# Mutating a nanobody against a putative Acinetobacter phage DNA packaging protein

The target, a putative phage DNA packaging protein from Acinetobacter: MSIVDLHEVKRHLHYADDSNDASLKSFIVAANAIIKNYITDNFGSEYPSAIKQAALLLIEYWEQHRKDGGEVSVNGNYLPIPVLSLLNLYRKPTV

The starting nanobody, numbered sequentially along its chain: QWQLVESGGGLVQAGGSLRLSCTASGFPVSRAIDGWYRQTAGNEREWVAFISPLGSLYYADSVKGRFTISRDNAKNTVYLQMNSLKPEDTAVYYCATASRSRPNEMSWGQGTPVTVSS

Co-folded model of the target and the binder:
């Protein structure tokens, strides 16, 4: 179950064509894995708006960096603090 | 090199309004996630509002409907319009941006104190 899908991401980025679809799909997979690993709450078929917004913000951040010609790090060690601020509502220490 | 400079803080009575400004130099606010945090004595900084490079707006539940974040890219400035202020809004307010080169770090302004008297 993906937090966001390609259509939601493209709408967020204002993309109209398919030229970036492969990179966006890769970002969606990475964002899904990282966010699910970070939060402690479980959700069934639908994620809260704040988690979906955090995913969109993270993918926007990675896509902007990619378009600027930079290397994009999609690991959990380089998440923007604003993304973490949104996610922290759904995180309780596990130990 | 880059800097963030805040202004607009002060003393205001409950129910009043203030507008905070944050002017950046050395980088464009349009290409960063810009935001406002606040800190009360003895507590960690808490987020208040963010604006994304594409203009998406995010608010903490405690300020939704009362605060508005905005950005003027031509002036390289981020604003926080604070309406219907409550004594609980008393804090030092910090402008911040998420750095592209070190995304797990924020670039912070100096802070501008806001006091809301009852």

All structures and binding effects here are computed, not measured.

## Mutant 1: Ile33 to Val

Ile33 to Val, in the binder's CDR1 loop, against the starting design: the predicted advantage goes to the starting design. Isoleucine rests against target Leu57 and Pro82, while valine, one carbon smaller, keeps only Pro82. The salt bridge from binder Arg31 to target Asp68 also disappears. The extra carbon probably helps span this hydrophobic patch, and Ile33 stays.

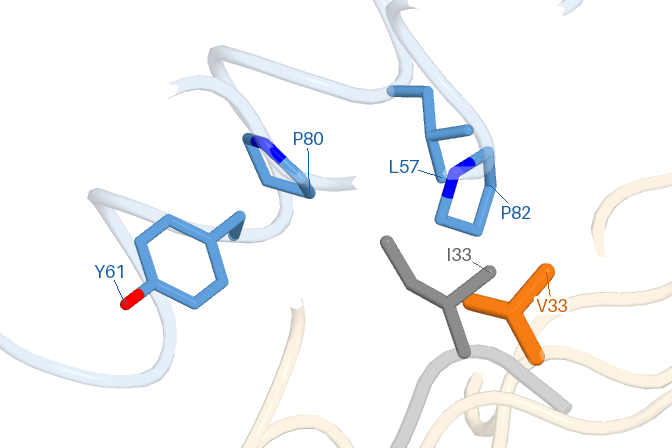
Ile33 to Val near target Leu57, Tyr61, Pro80 and Pro82, with the old side chain gray, the new one orange and target residues blue. In every panel, a dashed line is a polar contact in that particular model; a bond that most other predictions lack is treated as absent in the text.

## Mutant 2: Tyr58 to Phe

With Tyr58 to Phe in CDR2, the binder is predicted to engage the target about as strongly as the starting design. Either ring lies against target Gln53, Leu57 and Leu86, suggesting that tyrosine's hydroxyl adds little in this pose. A tie is not carried forward, so Tyr58 remains.

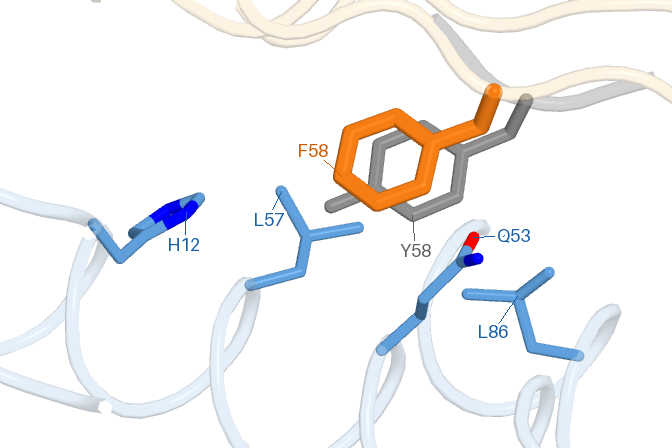
Tyr58 to Phe beside target His12, Gln53, Leu57 and Leu86.

## Mutant 3: Arg100 to Pro

Arg100 to Pro, in CDR3, roughly matches the starting design in predicted binding. Arginine leans on target Tyr61 and Gln64, forms a salt bridge with Asp68, and hydrogen-bonds to Tyr61 through its backbone. Proline keeps only the backbone bond, so the arginine side chain appears replaceable here. The mutation is not adopted.

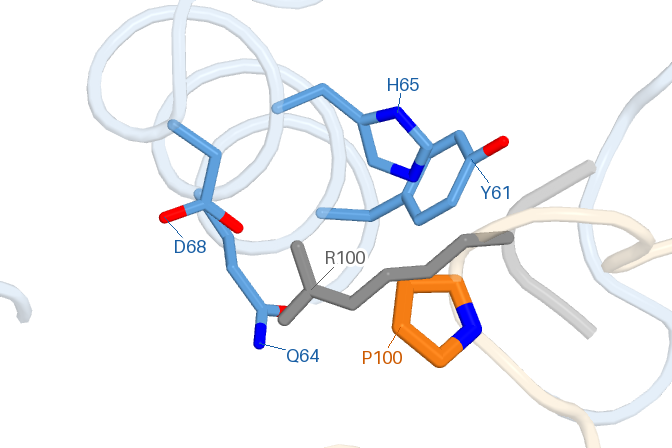
Arg100 to Pro near target Tyr61, Gln64, His65 and Asp68.

## Mutant 4: Ile33 to Val, Ser52 to Asp and Ser56 to Lys

Ile33 to Val, with Ser52 to Asp and Ser56 to Lys in CDR2, against the starting design: a large predicted advantage for the starting design. Originally, Ser52 hydrogen-bonds to target Glu60 and Ser56 grazes target His12. The mutant cannot be placed reliably, so its contacts are unknown. Asp52 might repel the like-charged Glu60, adding to the cost already seen for Val33, but the effects cannot be separated.

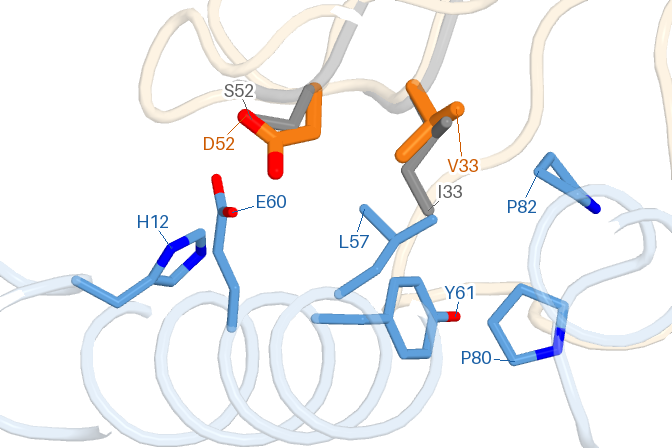
Ile33 to Val and Ser52 to Asp, overlaid on the earlier pose near target Leu57, Glu60 and Pro82.

## Mutant 5: Phe50 to Arg, Ser52 to Phe and Tyr58 to Asp

With Phe50 to Arg, Ser52 to Phe and Tyr58 to Asp, all in CDR2, predicted binding is far weaker than the starting design's. No dependable binding pose emerges. Phe50 normally covers target Pro82 and Ser85, and Tyr58 covers target Leu57 and Leu86. Burying charges on this largely nonpolar surface is probably costly, as is replacing the small Ser52 with a ring, though no single mutation can be blamed.

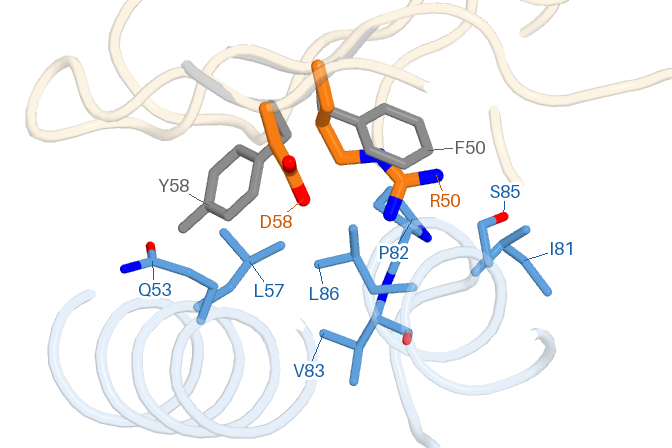
Phe50 to Arg and Tyr58 to Asp, overlaid on the earlier pose near target Gln53, Leu57, Pro82, Ser85 and Leu86.

## Mutant 6: Ser52 to Leu

Ser52 to Leu alone falls far below the starting design in predicted binding. Leucine has no hydroxyl to offer target Glu60, and the binder's placement becomes uncertain. A likely cause is crowding, with a bulky hydrocarbon forced into a tight space beside a charged group.

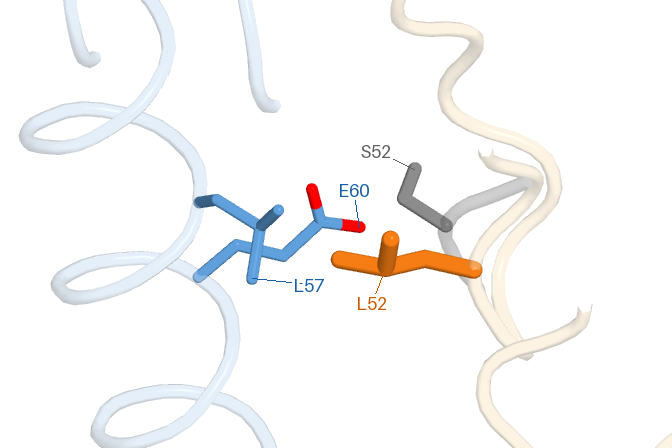
Ser52 to Leu beside target Leu57 and Glu60.

## Mutant 7: Phe50 to Trp

Phe50 to Trp against the starting design: the prediction favors the starting design by a wide margin. Phenylalanine sits against target Pro82 and Ser85, whereas the tryptophan mutant yields no trustworthy pose. Both residues are aromatic, so the larger indole ring probably does not fit.

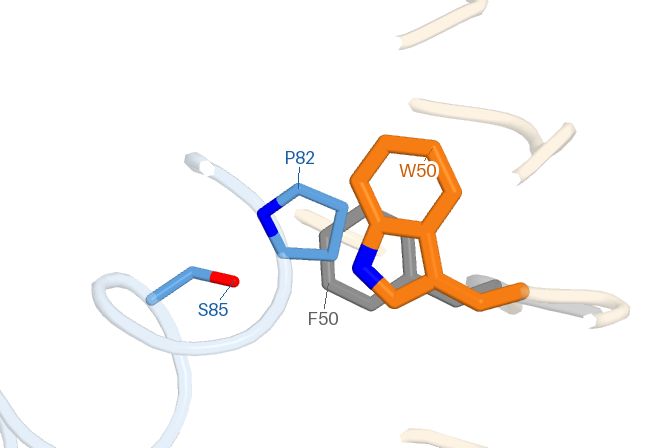
Phe50 to Trp beside target Pro82 and Ser85.

## Mutant 8: Arg31 to Tyr

The Arg31 to Tyr mutant, altered in CDR1, is expected to bind less strongly than the starting design. Arginine's salt bridge with target Asp68 gives way to a glancing contact with target Gln64. The neutral ring apparently gains too little packing to replace the charge pair.

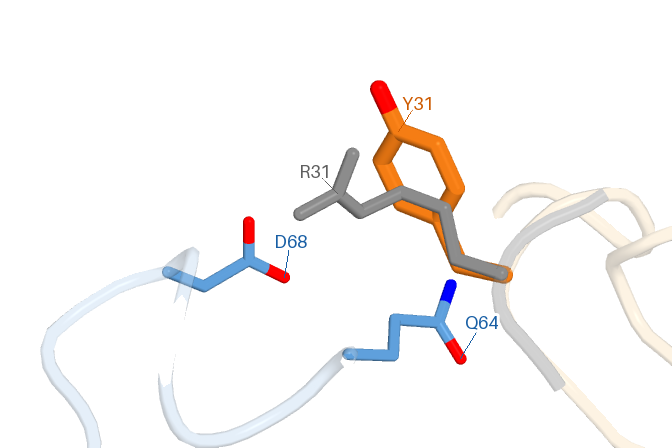
Arg31 to Tyr near target Gln64 and Asp68.

## Mutant 9: Pro53 to Asn

Pro53 to Asn, in CDR2, is predicted to underperform the starting design. Proline only brushes target Glu60, while asparagine makes a backbone hydrogen bond to it, but binder Arg31 loses its salt bridge with target Asp68. Proline restricts backbone motion, and that support for loop shape may be worth more than the new bond.

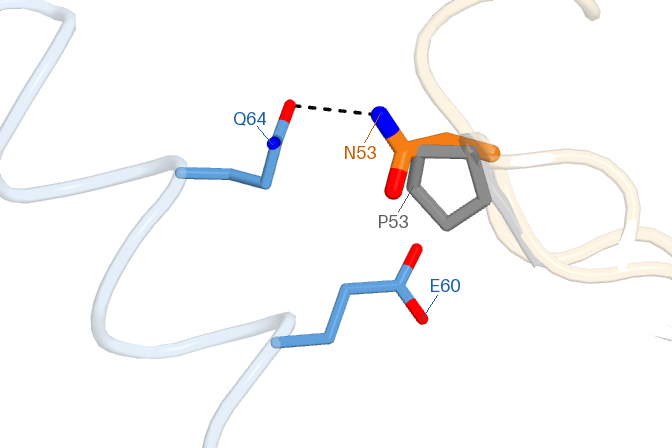
Pro53 to Asn near target Glu60 and Gln64.

## Mutant 10: Arg100 to Trp

Arg100 to Trp against the starting design: the starting design has the computed advantage. Tryptophan still meets target Tyr61 and Gln64 but loses the salt bridge and the backbone hydrogen bond. Elsewhere, binder Tyr58 trades packing against target Leu86 for a bond to His12. Since proline lost the same salt bridge without penalty, the likelier problem is a bulky ring shifting the fit.

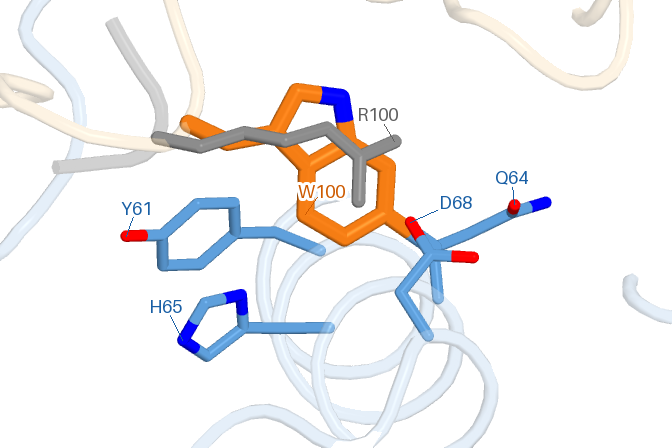
Arg100 to Trp near target Tyr61, Gln64, His65 and Asp68.

## Mutant 11: Met106 to Val

With Met106 to Val in CDR3, modelled binding is weaker than for the starting design. Long, flexible methionine reaches target Ile81 and Pro82, while valine reaches only Ile81. As at binder position 33, shortening the side chain seems to leave hydrophobic surface uncovered.

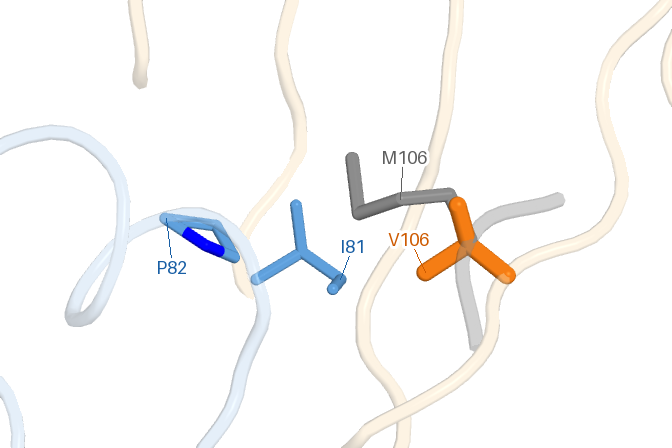
Met106 to Val beside target Ile81 and Pro82.

## Mutant 12: Ala98 to Trp

Ala98 to Trp, in CDR3, is predicted to outperform the starting design. Alanine contacts only target Pro82, whereas tryptophan spreads over Tyr61, Pro80, Ile81 and Pro82. It probably fills unused space, and aromatic faces pair well with proline rings.

Among other shifts, binder Phe50 moves from target Ser85 toward Leu57, binder Ser56 gains a hydrogen bond to target Glu60, and binder Arg31 loses its salt bridge, a loss that can evidently be outweighed. Trp98 is carried forward in the best design so far.

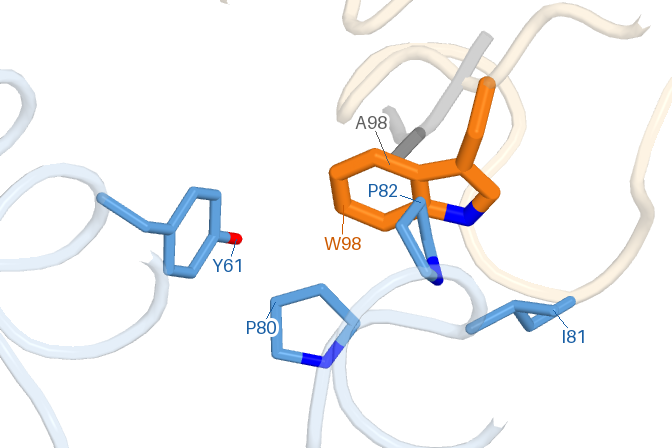
Ala98 to Trp beside target Tyr61, Pro80, Ile81 and Pro82.

## Mutant 13: Arg100 to Tyr

Arg100 to Tyr against the best design so far: the predicted advantage lies with the existing design. With Trp98 present, arginine contacts target Tyr61, hydrogen-bonds to His65 and pairs with Asp68. Tyrosine retains only the Tyr61 contact. Like tryptophan, it may be too bulky and stiff for this site.

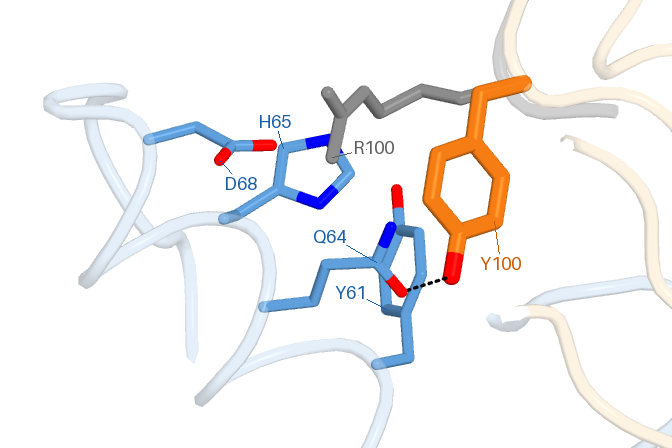
Arg100 to Tyr near target Tyr61, Gln64, His65 and Asp68.

## Mutant 14: Tyr58 to Leu

The Tyr58 to Leu mutant is predicted to bind about as strongly as the best design so far. Tyrosine now hydrogen-bonds to target His12 and Glu60 and lies against His12, Gln53, Leu56 and Leu57. Leucine keeps only Gln53 and Leu57. New contacts may compensate, including those of binder Leu54 with target Leu13 and binder Ser56 with the backbone of target His12. Tyr58 stays.

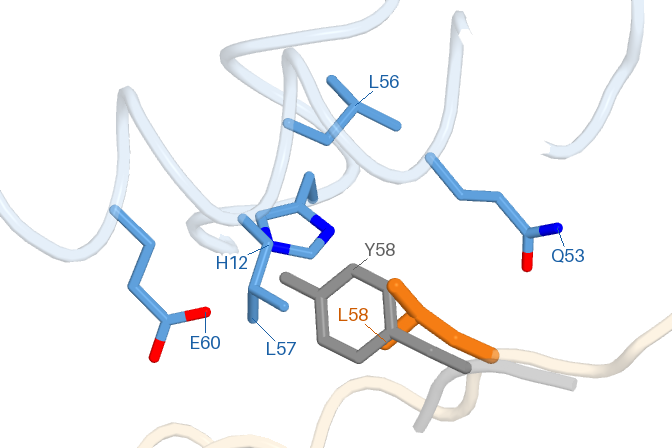
Tyr58 to Leu beside target His12, Gln53, Leu56, Leu57 and Glu60.

## Mutant 15: Leu57 to Val

Leu57 to Val, in the binder's CDR2, roughly matches the best design so far in computed binding. Neither side chain makes lasting contact with the target, which fits the neutral result. The binder keeps its leucine.

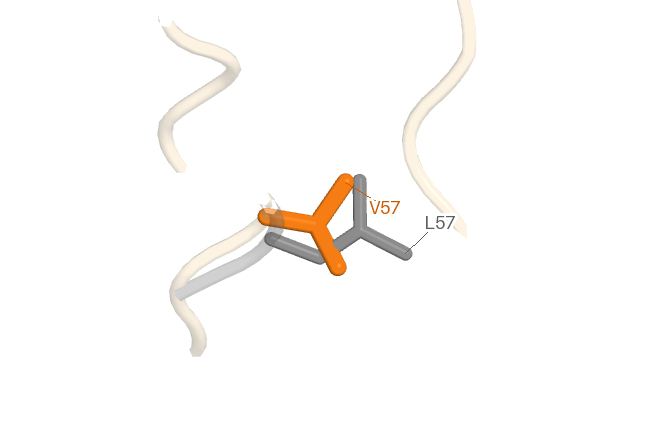
Binder Leu57 to Val, with no target residue near enough to show.

## Mutant 16: Phe50 to Asn, Leu54 to His and Glu105 to Tyr

Phe50 to Asn and Leu54 to His in CDR2, with Glu105 to Tyr in CDR3, against the best design so far: the prediction favors the existing design. Phe50 covers target Leu57, Pro82 and Leu86, whereas asparagine only skims the surface. Binder position 54 switches from target Glu60 to His14, and position 105 hardly reaches target Ile81 with either residue.

Binder Ile33, Tyr37 and Ser52 also lose contacts, although the framework gains some at target Ser49 and Leu89. Losing the Phe50 ring is a plausible cause, but it is not tested alone.

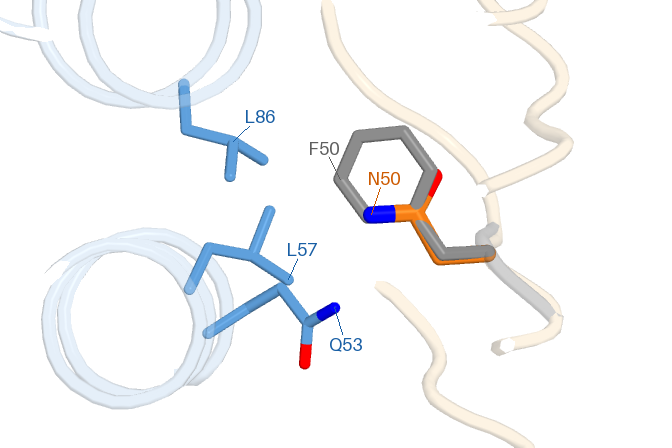
Phe50 to Asn, with the old binder overlaid on the new pose, near target Gln53, Leu57 and Leu86.

## Mutant 17: Leu54 to Lys

With Leu54 to Lys, the binder is predicted to engage the target more strongly than the best design so far. Leucine rests against target Glu60, while lysine only grazes Tyr15 and Glu60, so the contacts do not explain the gain. A positive charge may simply suit the acidic neighbor better. Lys54 is carried forward with Trp98.

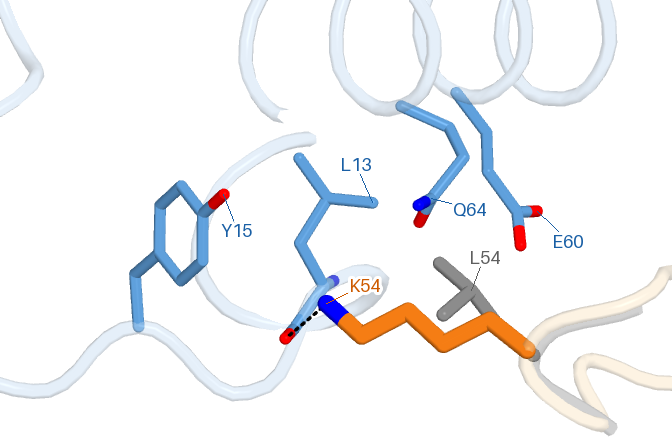
Leu54 to Lys near target Leu13, Tyr15, Glu60 and Gln64.

## Mutant 18: Arg100 to Tyr, with Lys54 present

Arg100 to Tyr, tested on this new background, underperforms the best design so far in predicted binding. Tyrosine again keeps target Tyr61 but gives up His65 and Asp68. The repeat supports the inference that aromatic rings fit poorly here, and Arg100 stays.

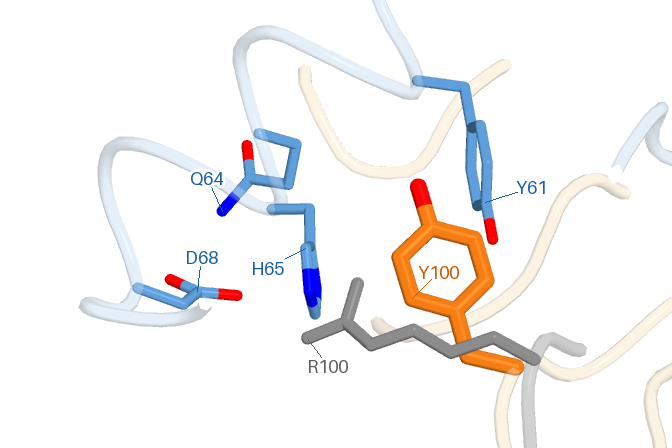
Arg100 to Tyr beside target Tyr61, Gln64, His65 and Asp68.

## Mutant 19: Asp34 to Asn, Ser52 to Gly and Ser56 to Arg

Asp34 to Asn in CDR1, with Ser52 to Gly and Ser56 to Arg in CDR2, against the best design so far: the predicted advantage goes to the mutant. Binder position 34 has no persistent target contact before or after. Gly52 gives up serine's hydrogen bond to target Glu60. Where Ser56 bonded only to Glu60, Arg56 stretches along target His12, Leu13, His14 and Glu60, hydrogen-bonding to His14 and, through its backbone, to Glu60.

Binder Pro53 also settles against target Glu60 and Gln64, and the Arg31 salt bridge returns. Glycine may let the loop approach while arginine widens its reach, but the credit belongs to the set, and all three mutations are kept.

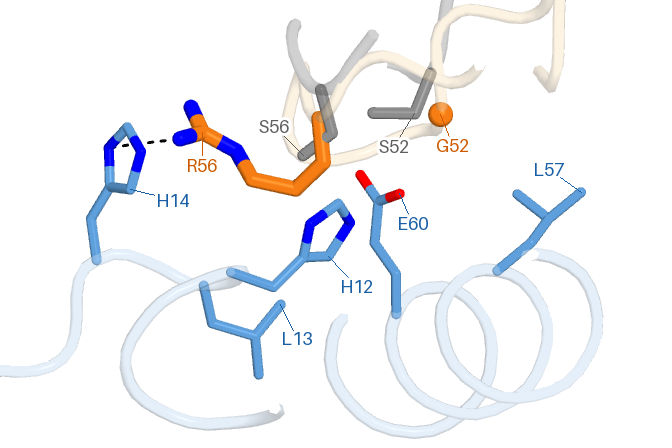
Ser56 to Arg and Ser52 to Gly near target His12, Leu13, His14, Leu57 and Glu60.

## The final design

The overall best design combines Asp34 to Asn, Ser52 to Gly, Leu54 to Lys, Ser56 to Arg and Ala98 to Trp. Its predicted binding is far better than the starting design's, and its interface is modelled with confidence.

Final sequence: QWQLVESGGGLVQAGGSLRLSCTASGFPVSRAINGWYRQTAGNEREWVAFIGPKGRLYYADSVKGRFTISRDNAKNTVYLQMNSLKPEDTAVYYCATWSRSRPNEMSWGQGTPVTVSS

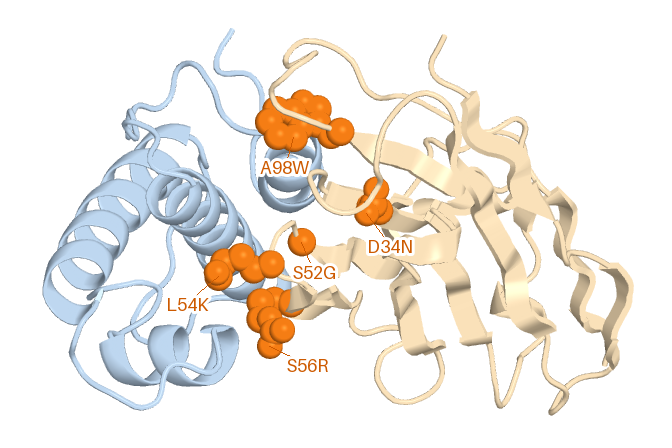
The whole final complex, with the target pale blue, the binder pale orange and side chains that differ from the start as orange spheres.

## What this target wants from a binder

The predictions favor well-fitted hydrophobic cover over target Leu57, Tyr61, Pro80, Ile81, Pro82 and Leu86. Binder Ile33, Phe50, Trp98 and Met106 supply it, supported by framework Trp47 and by Tyr37 at target Ser85. Size preferences are local: tryptophan helps at position 98 but is strongly disfavored at 50, and valine appears too short at 33 and 106.

Around target Glu60 and His12 to His14, they favor a CDR2 loop with a small residue at 52, proline at 53 and long, positive side chains at 54 and 56, with the loop's backbone hydrogen-bonding to Glu60. Binder position 58 tolerates tyrosine, phenylalanine or leucine. Toward target His65 and Asp68, arginine is preferred over tyrosine at binder positions 31 and 100, although proline also serves at 100 in the starting design.

The predictions argue against bulk at binder position 52 and aromatic rings at 100. Less certainly, because these appear only in combinations, they also disfavor an acid at 52 or 58 and a polar or charged residue at 50.